The target was a helix-turn-helix transcriptional regulator from Eubacteriales, possibly a single domain of it: MDKMKVTAFVLQRISELRLQKGVSEKQMSREIGRSASYLSAMINNKSLPSLATLIEICDYLEVTLEEFFSADYENPVRVNRLVAQARRLTDEELDMLTHLAEHMNRLKEE

The starting binder was an antibody Fv, comprising heavy (HC) and light (LC) variable domains: VH: EVQLLESGGGLVQPGGSLRLTCATSGFTISKYAMSWVRQAPGKGLEWVSSYSRLGSRTYYADSVKGRFTISRDNSKSTLSLHMNSLRAEDSALYFCAKENWRTSPFLLSVSWGQGTLVTVSS VL: DIQMTQSPSTLSASVGDRVTITCRASQSIEEILAWYQQKPGKAPKLLIYTASNLASGVPSRFSGSGSGTEFTLTISSLQPDDFATYYCQHRNNHKLTFGQGTKVEIK

Structure prediction before any mutation:
């Protein structure tokens, strides 16, 4: 596990989600109950927040921990719907679905 | 594709009530913040109300606080605006809007419906 | 509260003209600003997001710039389809703020 890569990912995700929420670093710092410089100091010092702090941040940013760490999906709504249906399938049905998805991905090659 | 279809507008007397509904498709409504924005004839865009992404907060413009209530029905994929104690100045085209989130990095915008007209006159 | 002031309110121009519209915020909003085009009876159409990024399907003659408190929308060579009203929009924690609009008319 590379601490520098994990820290960079976490701080970038916080900044992206903050920007999507449309709040400044100072506003977010105050609204999560910290000093106005809290987020800027974390980013400048390349500090990884504790899990407890990250949970507070995720609650503020209106994301679950799963969504925070998920790879960016181009269609997250449809992917989540597919996953919900797949949970009800047998192992054989899941194998068929996986094989179909693999075929469709190969067909996208030029 | 994202689709937003407003309905429930009409002619109503001052002091009356209306319920606007926005039918949505092409996204999971419970995963996105939603808003109502209105435009009086010949006037600019005015934000009315918002419903947060996870449903923990609702927001209202000062001009509608206490009279309007925003709500969301996840099972029907609809956003609603209950409007009470309507005034002439509430007459406008009412748009439903969806906040764009995580599908485009740094996208600080909304997707719009076509609007439903509310006319308040005696 | 943050207020957005657009200038000019109305602009007369000819096809081929370079058009510039300004939006000023009452406090710094970083790059948290979008530009929309609206034609009568239609929903607004996104042109620019995050101050300077061109939305998908929008002609390259549109551009945005600025950060902090002052932002511009530029149309490099005005086309007949560009006569419309333009709005800047800021979003703060699901609260939307719009400029008052700039109507671009045929000279």

All structures and binding outcomes described here were computed, and none was measured. Numbering runs sequentially along each chain, and residues without an HC or LC label belong to the target.

The site centred on the helical stretch from Glu16 to Lys21, the loop residues Gly22 and Val23, and another loop carrying Glu62 and Val63. CDR-H3 lay against Leu19 and Gln20, CDR-H2 met Glu62 and Glu67, and the light chain reached from Arg18 to Gln27 and across to Glu62.

The first candidate was HC Leu54Val/LC Asn92Met. In CDR-H2 the leucine had rested against Glu62, while the CDR-L3 asparagine had hydrogen-bonded to Gln27. The pair came out behind the starting design in the prediction. No reliable binding geometry emerged, but methionine lacks the amide that suited Gln27, and valine has less reach than leucine.

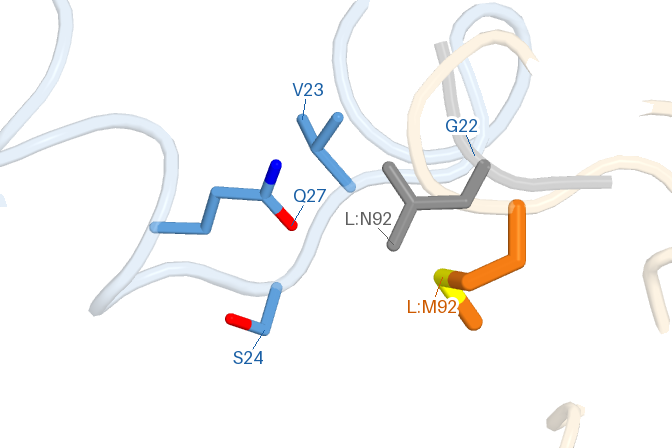
LC Asn92Met beside Gly22, Val23 and Gln27, with the old side chain gray, the new one orange and target residues blue. These views use one predicted model apiece and draw its polar contacts as dashes; the description keeps to bonds found in a majority of the models.

HC Thr103Arg/LC Asn93Trp replaced a CDR-H3 threonine without lasting contacts and an asparagine that touched Val23 and hydrogen-bonded to Lys21, partly backbone to backbone. This was predicted to be damaging. The complex could not be modelled with confidence, though an indole may fit poorly where a small amide served.

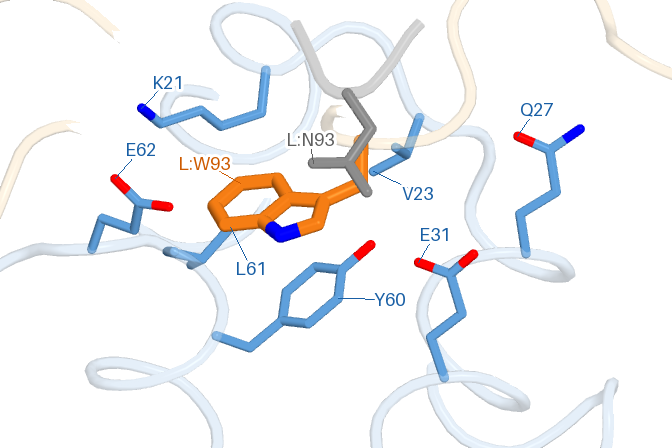
LC Asn93Trp with Lys21, Val23 and Glu31.

HC Thr28Pro/HC Ser52Gly/LC Asn93Thr altered the same asparagine, a CDR-H1 threonine with no stable target contact and a CDR-H2 serine that grazed Glu62. The prediction put it behind the starting design. Its placement was uncertain; threonine may be too short for Lys21, and proline or glycine could have disturbed the loops.

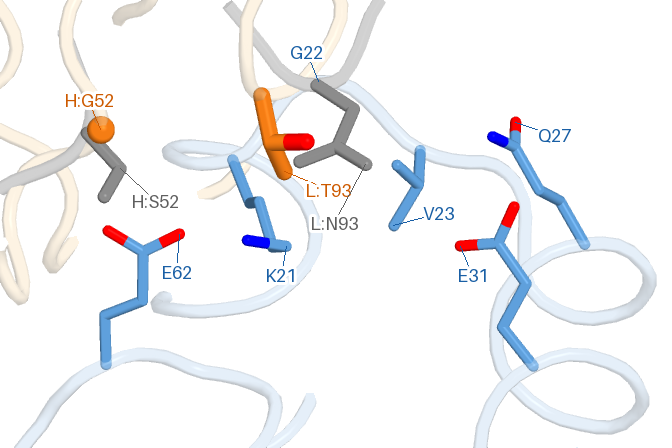
LC Asn93Thr and HC Ser52Gly with Lys21, Val23 and Glu62.

In HC Thr103Leu/HC Leu108Asn/LC Arg91Ser, the threonine had been largely unengaged, the leucine had lain against Leu19 and Gln20, and the arginine had hydrogen-bonded to the Gln20 backbone. This candidate came out far ahead in the prediction and became the running best. HC Leu103 now met Arg13 and Leu17, whereas HC Asn108 held no steady contact and LC Ser91 only brushed Lys21 and Gly22. Elsewhere, HC Trp101 gained a hydrogen bond to Gln20, HC Leu54 reached Val63, and HC Arg57 formed a salt bridge with Asp59. New hydrophobic contact and reduced crowding around Gln20 may both have helped, but the mutations were not separated.

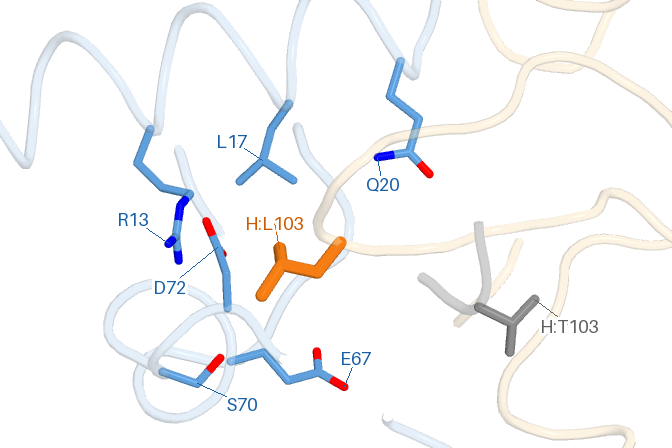
HC Thr103Leu with Arg13, Leu17 and Gln20.

HC Ser52Lys/HC Arg102Gln changed the serine at the edge of Glu62 and a CDR-H3 arginine whose backbone bonded to Gln20. The predicted damage was large, and no dependable complex was obtained. Glutamine retains the backbone groups, so the cause may have been a change in loop shape or crowding by the lysine.

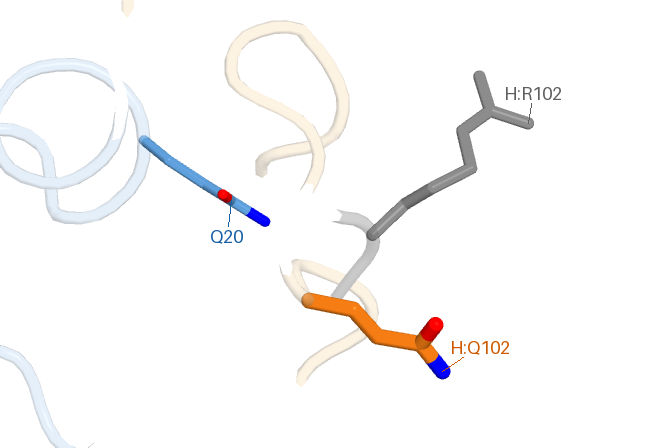
HC Arg102Gln beside Gln20.

HC Ser52Tyr/HC Leu54Tyr substituted that serine again, along with the leucine lying over Glu62 and Val63. It fell far behind the running best in the prediction. With the binding mode unresolved, one can only suggest that the rings were too bulky for CDR-H2 here.

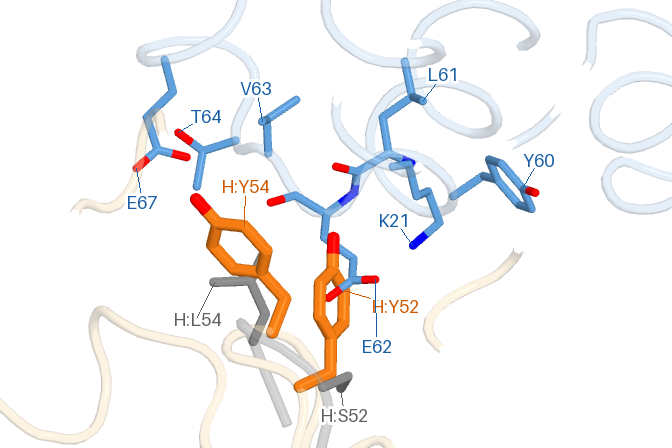
HC Leu54Tyr and HC Ser52Tyr with Glu62, Val63 and Thr64.

The aromatic residues of CDR-H3 were exchanged in HC Trp101Glu/HC Phe106Trp. The tryptophan had both leaned on and hydrogen-bonded to Gln20, and the phenylalanine had covered Leu19 and Gln20. The combination was predicted to be strongly damaging. No trustworthy model resulted, but glutamate gives up a broad nonpolar face and brings charge to an already acidic region, while the larger ring may not have fitted over Leu19.

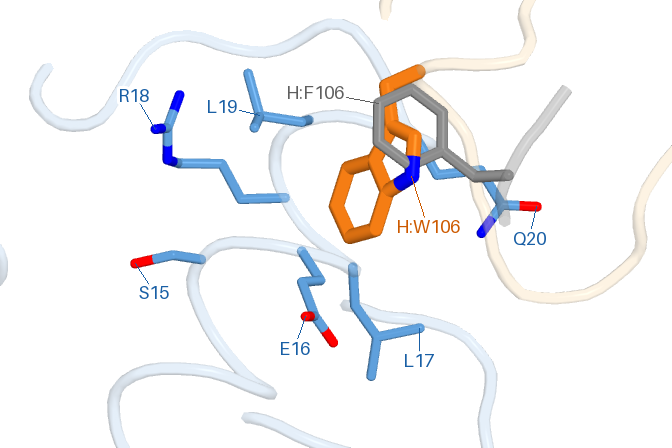
HC Phe106Trp with Glu16, Leu19 and Gln20.

HC Tyr59Ile/HC Leu107Glu involved a CDR-H2 tyrosine without persistent target contact and a CDR-H3 leucine that skimmed Gln20. The pair was predicted to be advantageous and was carried forward. Neither new residue engaged the target more than its predecessor, although LC Asn93 settled against Lys21 and the HC Arg57 salt bridge to Asp59 disappeared. These contacts did not explain the gain.

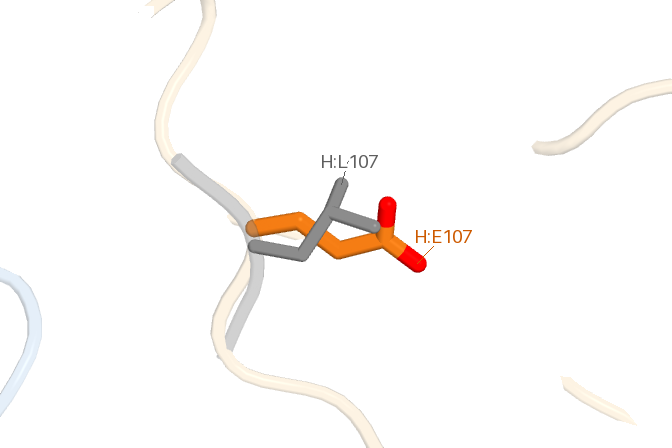
HC Leu107Glu, with no target residue near enough to be drawn.

HC Leu54Ile/HC Leu103Trp/LC Ile32Leu exchanged hydrophobic residues that had touched, respectively, Glu62 and Val63, Glu16 and Leu17, and, from CDR-L1, Leu19. In the prediction it trailed by a wide margin. HC Ile54 and LC Leu32 kept the same partners, while HC Trp103 lay against Leu17 and Glu74. HC Arg57 regained Asp59, but LC His90 lost Gly22. The larger ring may have unsettled the fit, although the contacts hardly accounted for so large a drop.

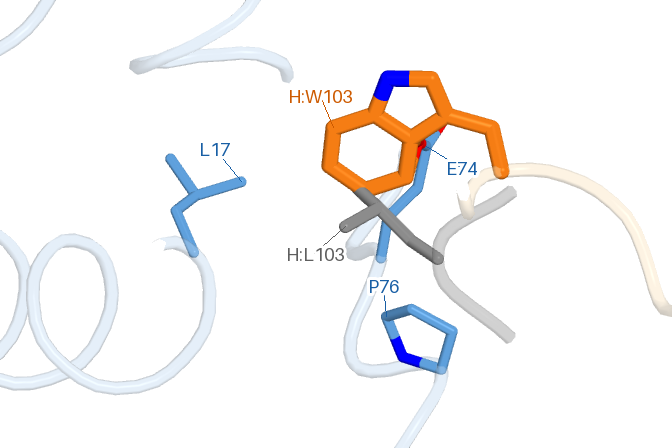
HC Leu103Trp with Leu17, Glu74 and Pro76.

HC Arg102Lys/LC Glu30Asp preserved both charges. The arginine had only lightly contacted Gln20 in the running best, whereas the CDR-L1 glutamate had formed a salt bridge with Arg18 and touched Leu19. Severe damage was predicted, with no well-defined complex. Charge alone appeared insufficient: aspartate may fall short of Arg18, and lysine lacks the guanidinium group.

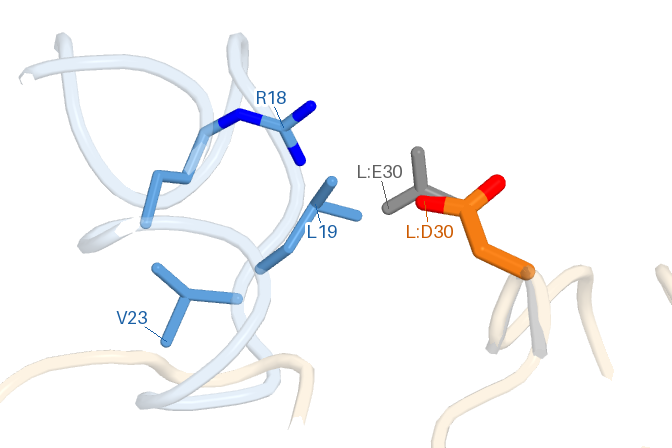
LC Glu30Asp with Arg18, Leu19 and Val23.

HC Arg102Ile/LC Ser91Arg/LC Asn93Arg changed that arginine again, reverted the serine bordering Lys21 and Gly22, and replaced the asparagine, which by then hydrogen-bonded to Lys21 and Glu31 and touched Val23. This candidate came out far behind in the prediction. Its orientation remained undetermined, but long cationic side chains beside Lys21 could have caused crowding and repulsion.

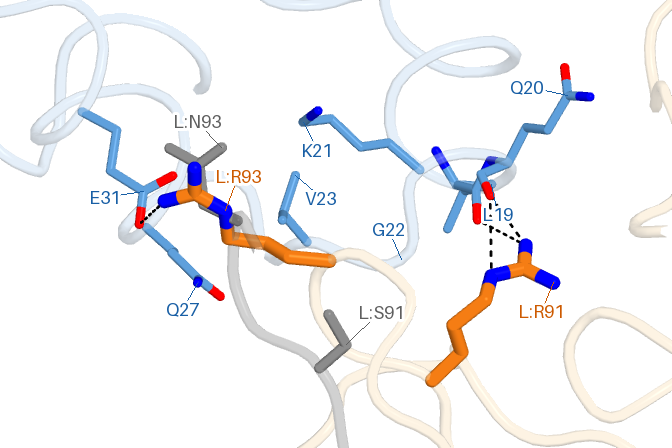
LC Asn93Arg and LC Ser91Arg with Lys21, Gly22 and Glu31.

HC Ser109Gly/LC Ile32His replaced a CDR-H3 serine with no lasting target contact and the isoleucine resting on Leu19. It came out ahead in the prediction and became the running best. The histidine hydrogen-bonded to the Gln20 backbone and lay against Gly22, and HC Ser104 gained a hydrogen bond to Glu16. An imidazole plausibly suits the exposed backbone near a helix end, although the glycine, itself unengaged, may have helped CDR-H3 adjust.

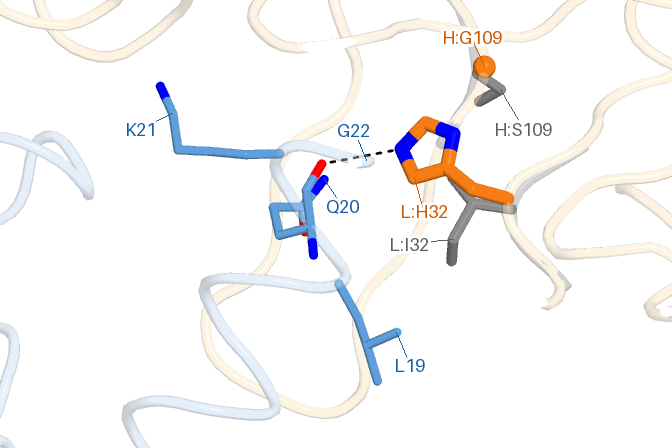
LC Ile32His and HC Ser109Gly with Leu19, Gln20 and Gly22.

HC Leu54Tyr/HC Arg102Lys recombined earlier mutations, at the leucine over Glu62 and Val63 and the arginine whose backbone again bonded to Gln20. The prediction placed it far behind. The antibody bound in a different orientation, with the tyrosine against Ile55, Asp59 and Thr64 and hydrogen-bonded to Asp59 and Leu65, while the lysine held no stable contact. These new interactions apparently did not make up for the original arrangement.

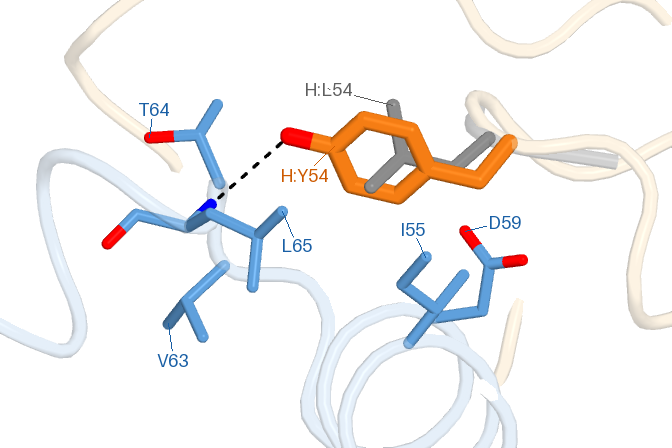
HC Leu54Tyr with Ile55, Asp59, Thr64 and Leu65.

In HC Asn100Leu/LC Glu30Arg, the CDR-H3 asparagine had just grazed Gln20, and the glutamate had engaged Arg18 and Leu19. The mutations were predicted to be highly damaging. The antibody shifted, leaving the leucine unengaged and the arginine brushing Gly22. HC Arg102 and HC Leu103 found new partners, but HC Trp101 and HC Arg102 lost their hold on Gln20, and HC Arg53 lost its backbone bond to Glu62. Charge reversal opposite Arg18 was a likely contributor.

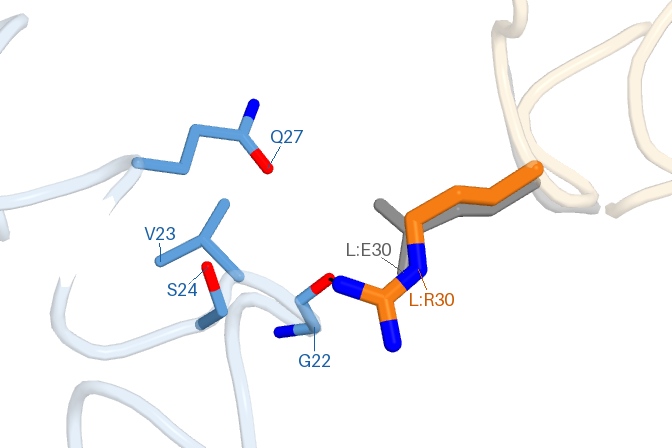
LC Glu30Arg with Gly22, Val23 and Gln27.

HC Arg102Asn/LC His32Leu altered residues that both hydrogen-bonded to Gln20, the histidine also touching Gly22. A large predicted loss put this candidate behind. The asparagine made no steady contact, and the leucine met Leu19. HC Leu103 gained Arg13, Val63 and Glu67, but HC Trp101 lost Val63, HC Ser104 lost Glu16 and HC Phe106 lost Gln20. Weakened anchoring at Gln20 was the probable reason.

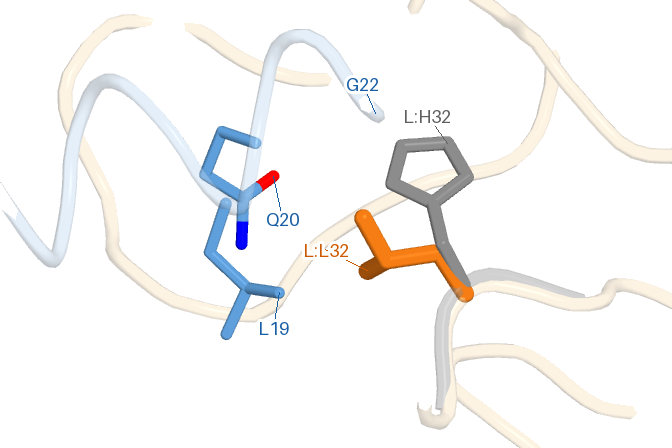
LC His32Leu with Leu19, Gln20 and Gly22.

HC Leu103Gly/HC Phe106Ser removed a leucine loosely touching Arg13, Glu16, Leu17, Glu67 and Ser70, and the ring covering Leu19 and Gln20. This was predicted to be very damaging. Neither replacement held a contact, and the backbone bond from HC Glu107 to Gln20 was lost, suggesting that CDR-H3 needed nonpolar bulk against the helix.

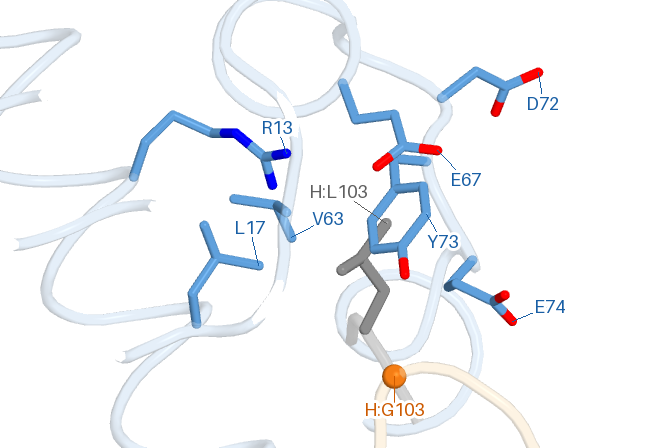
HC Leu103Gly with Arg13, Leu17 and Glu67.

The best design overall was the running best established by HC Ser109Gly/LC Ile32His, which also carried HC Tyr59Ile/HC Thr103Leu/HC Leu107Glu/HC Leu108Asn/LC Arg91Ser. It came out far ahead of the start in the prediction, with a confidently modelled interface: VH: EVQLLESGGGLVQPGGSLRLTCATSGFTISKYAMSWVRQAPGKGLEWVSSYSRLGSRTIYADSVKGRFTISRDNSKSTLSLHMNSLRAEDSALYFCAKENWRLSPFENGVSWGQGTLVTVSS VL: DIQMTQSPSTLSASVGDRVTITCRASQSIEEHLAWYQQKPGKAPKLLIYTASNLASGVPSRFSGSGSGTEFTLTISSLQPDDFATYYCQHSNNHKLTFGQGTKVEIK

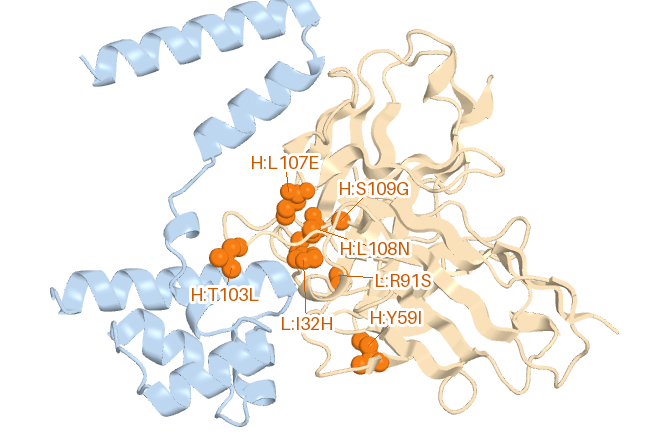
The final complex, with the target pale blue, the binder pale orange and side chains differing from the start as orange spheres.

Since mutations were always combined, preferences at single positions remained inferences. The predictions favored a binder built around Gln20, with HC Trp101 and HC Phe106 supplying aromatic cover that extended to Val63 and Leu19, and with hydrogen bonds from the backbones of HC Arg102 and HC Glu107 and from LC His32. Around this core, they favored glutamate at LC 30 opposite Arg18, and compact polar residues at LC His90, LC Asn92 and LC Asn93 along Lys21, Gly22, Gln27 and Glu31. HC Arg53, HC Leu54 and LC His94 held Glu62, with the arginine also pairing with Glu67, while HC Ser104 bonded to Glu16 and HC Pro105 rested on Pro76 and Val77. A medium-sized aliphatic residue at HC 103 and serine at LC 91 accompanied the largest predicted gain. The predictions disfavored candidates that replaced HC Arg102 or LC Asn93, placed bulky residues at HC 52 or HC 54, shortened or reversed the charge at LC 30, or stripped CDR-H3 of its aromatic side chains.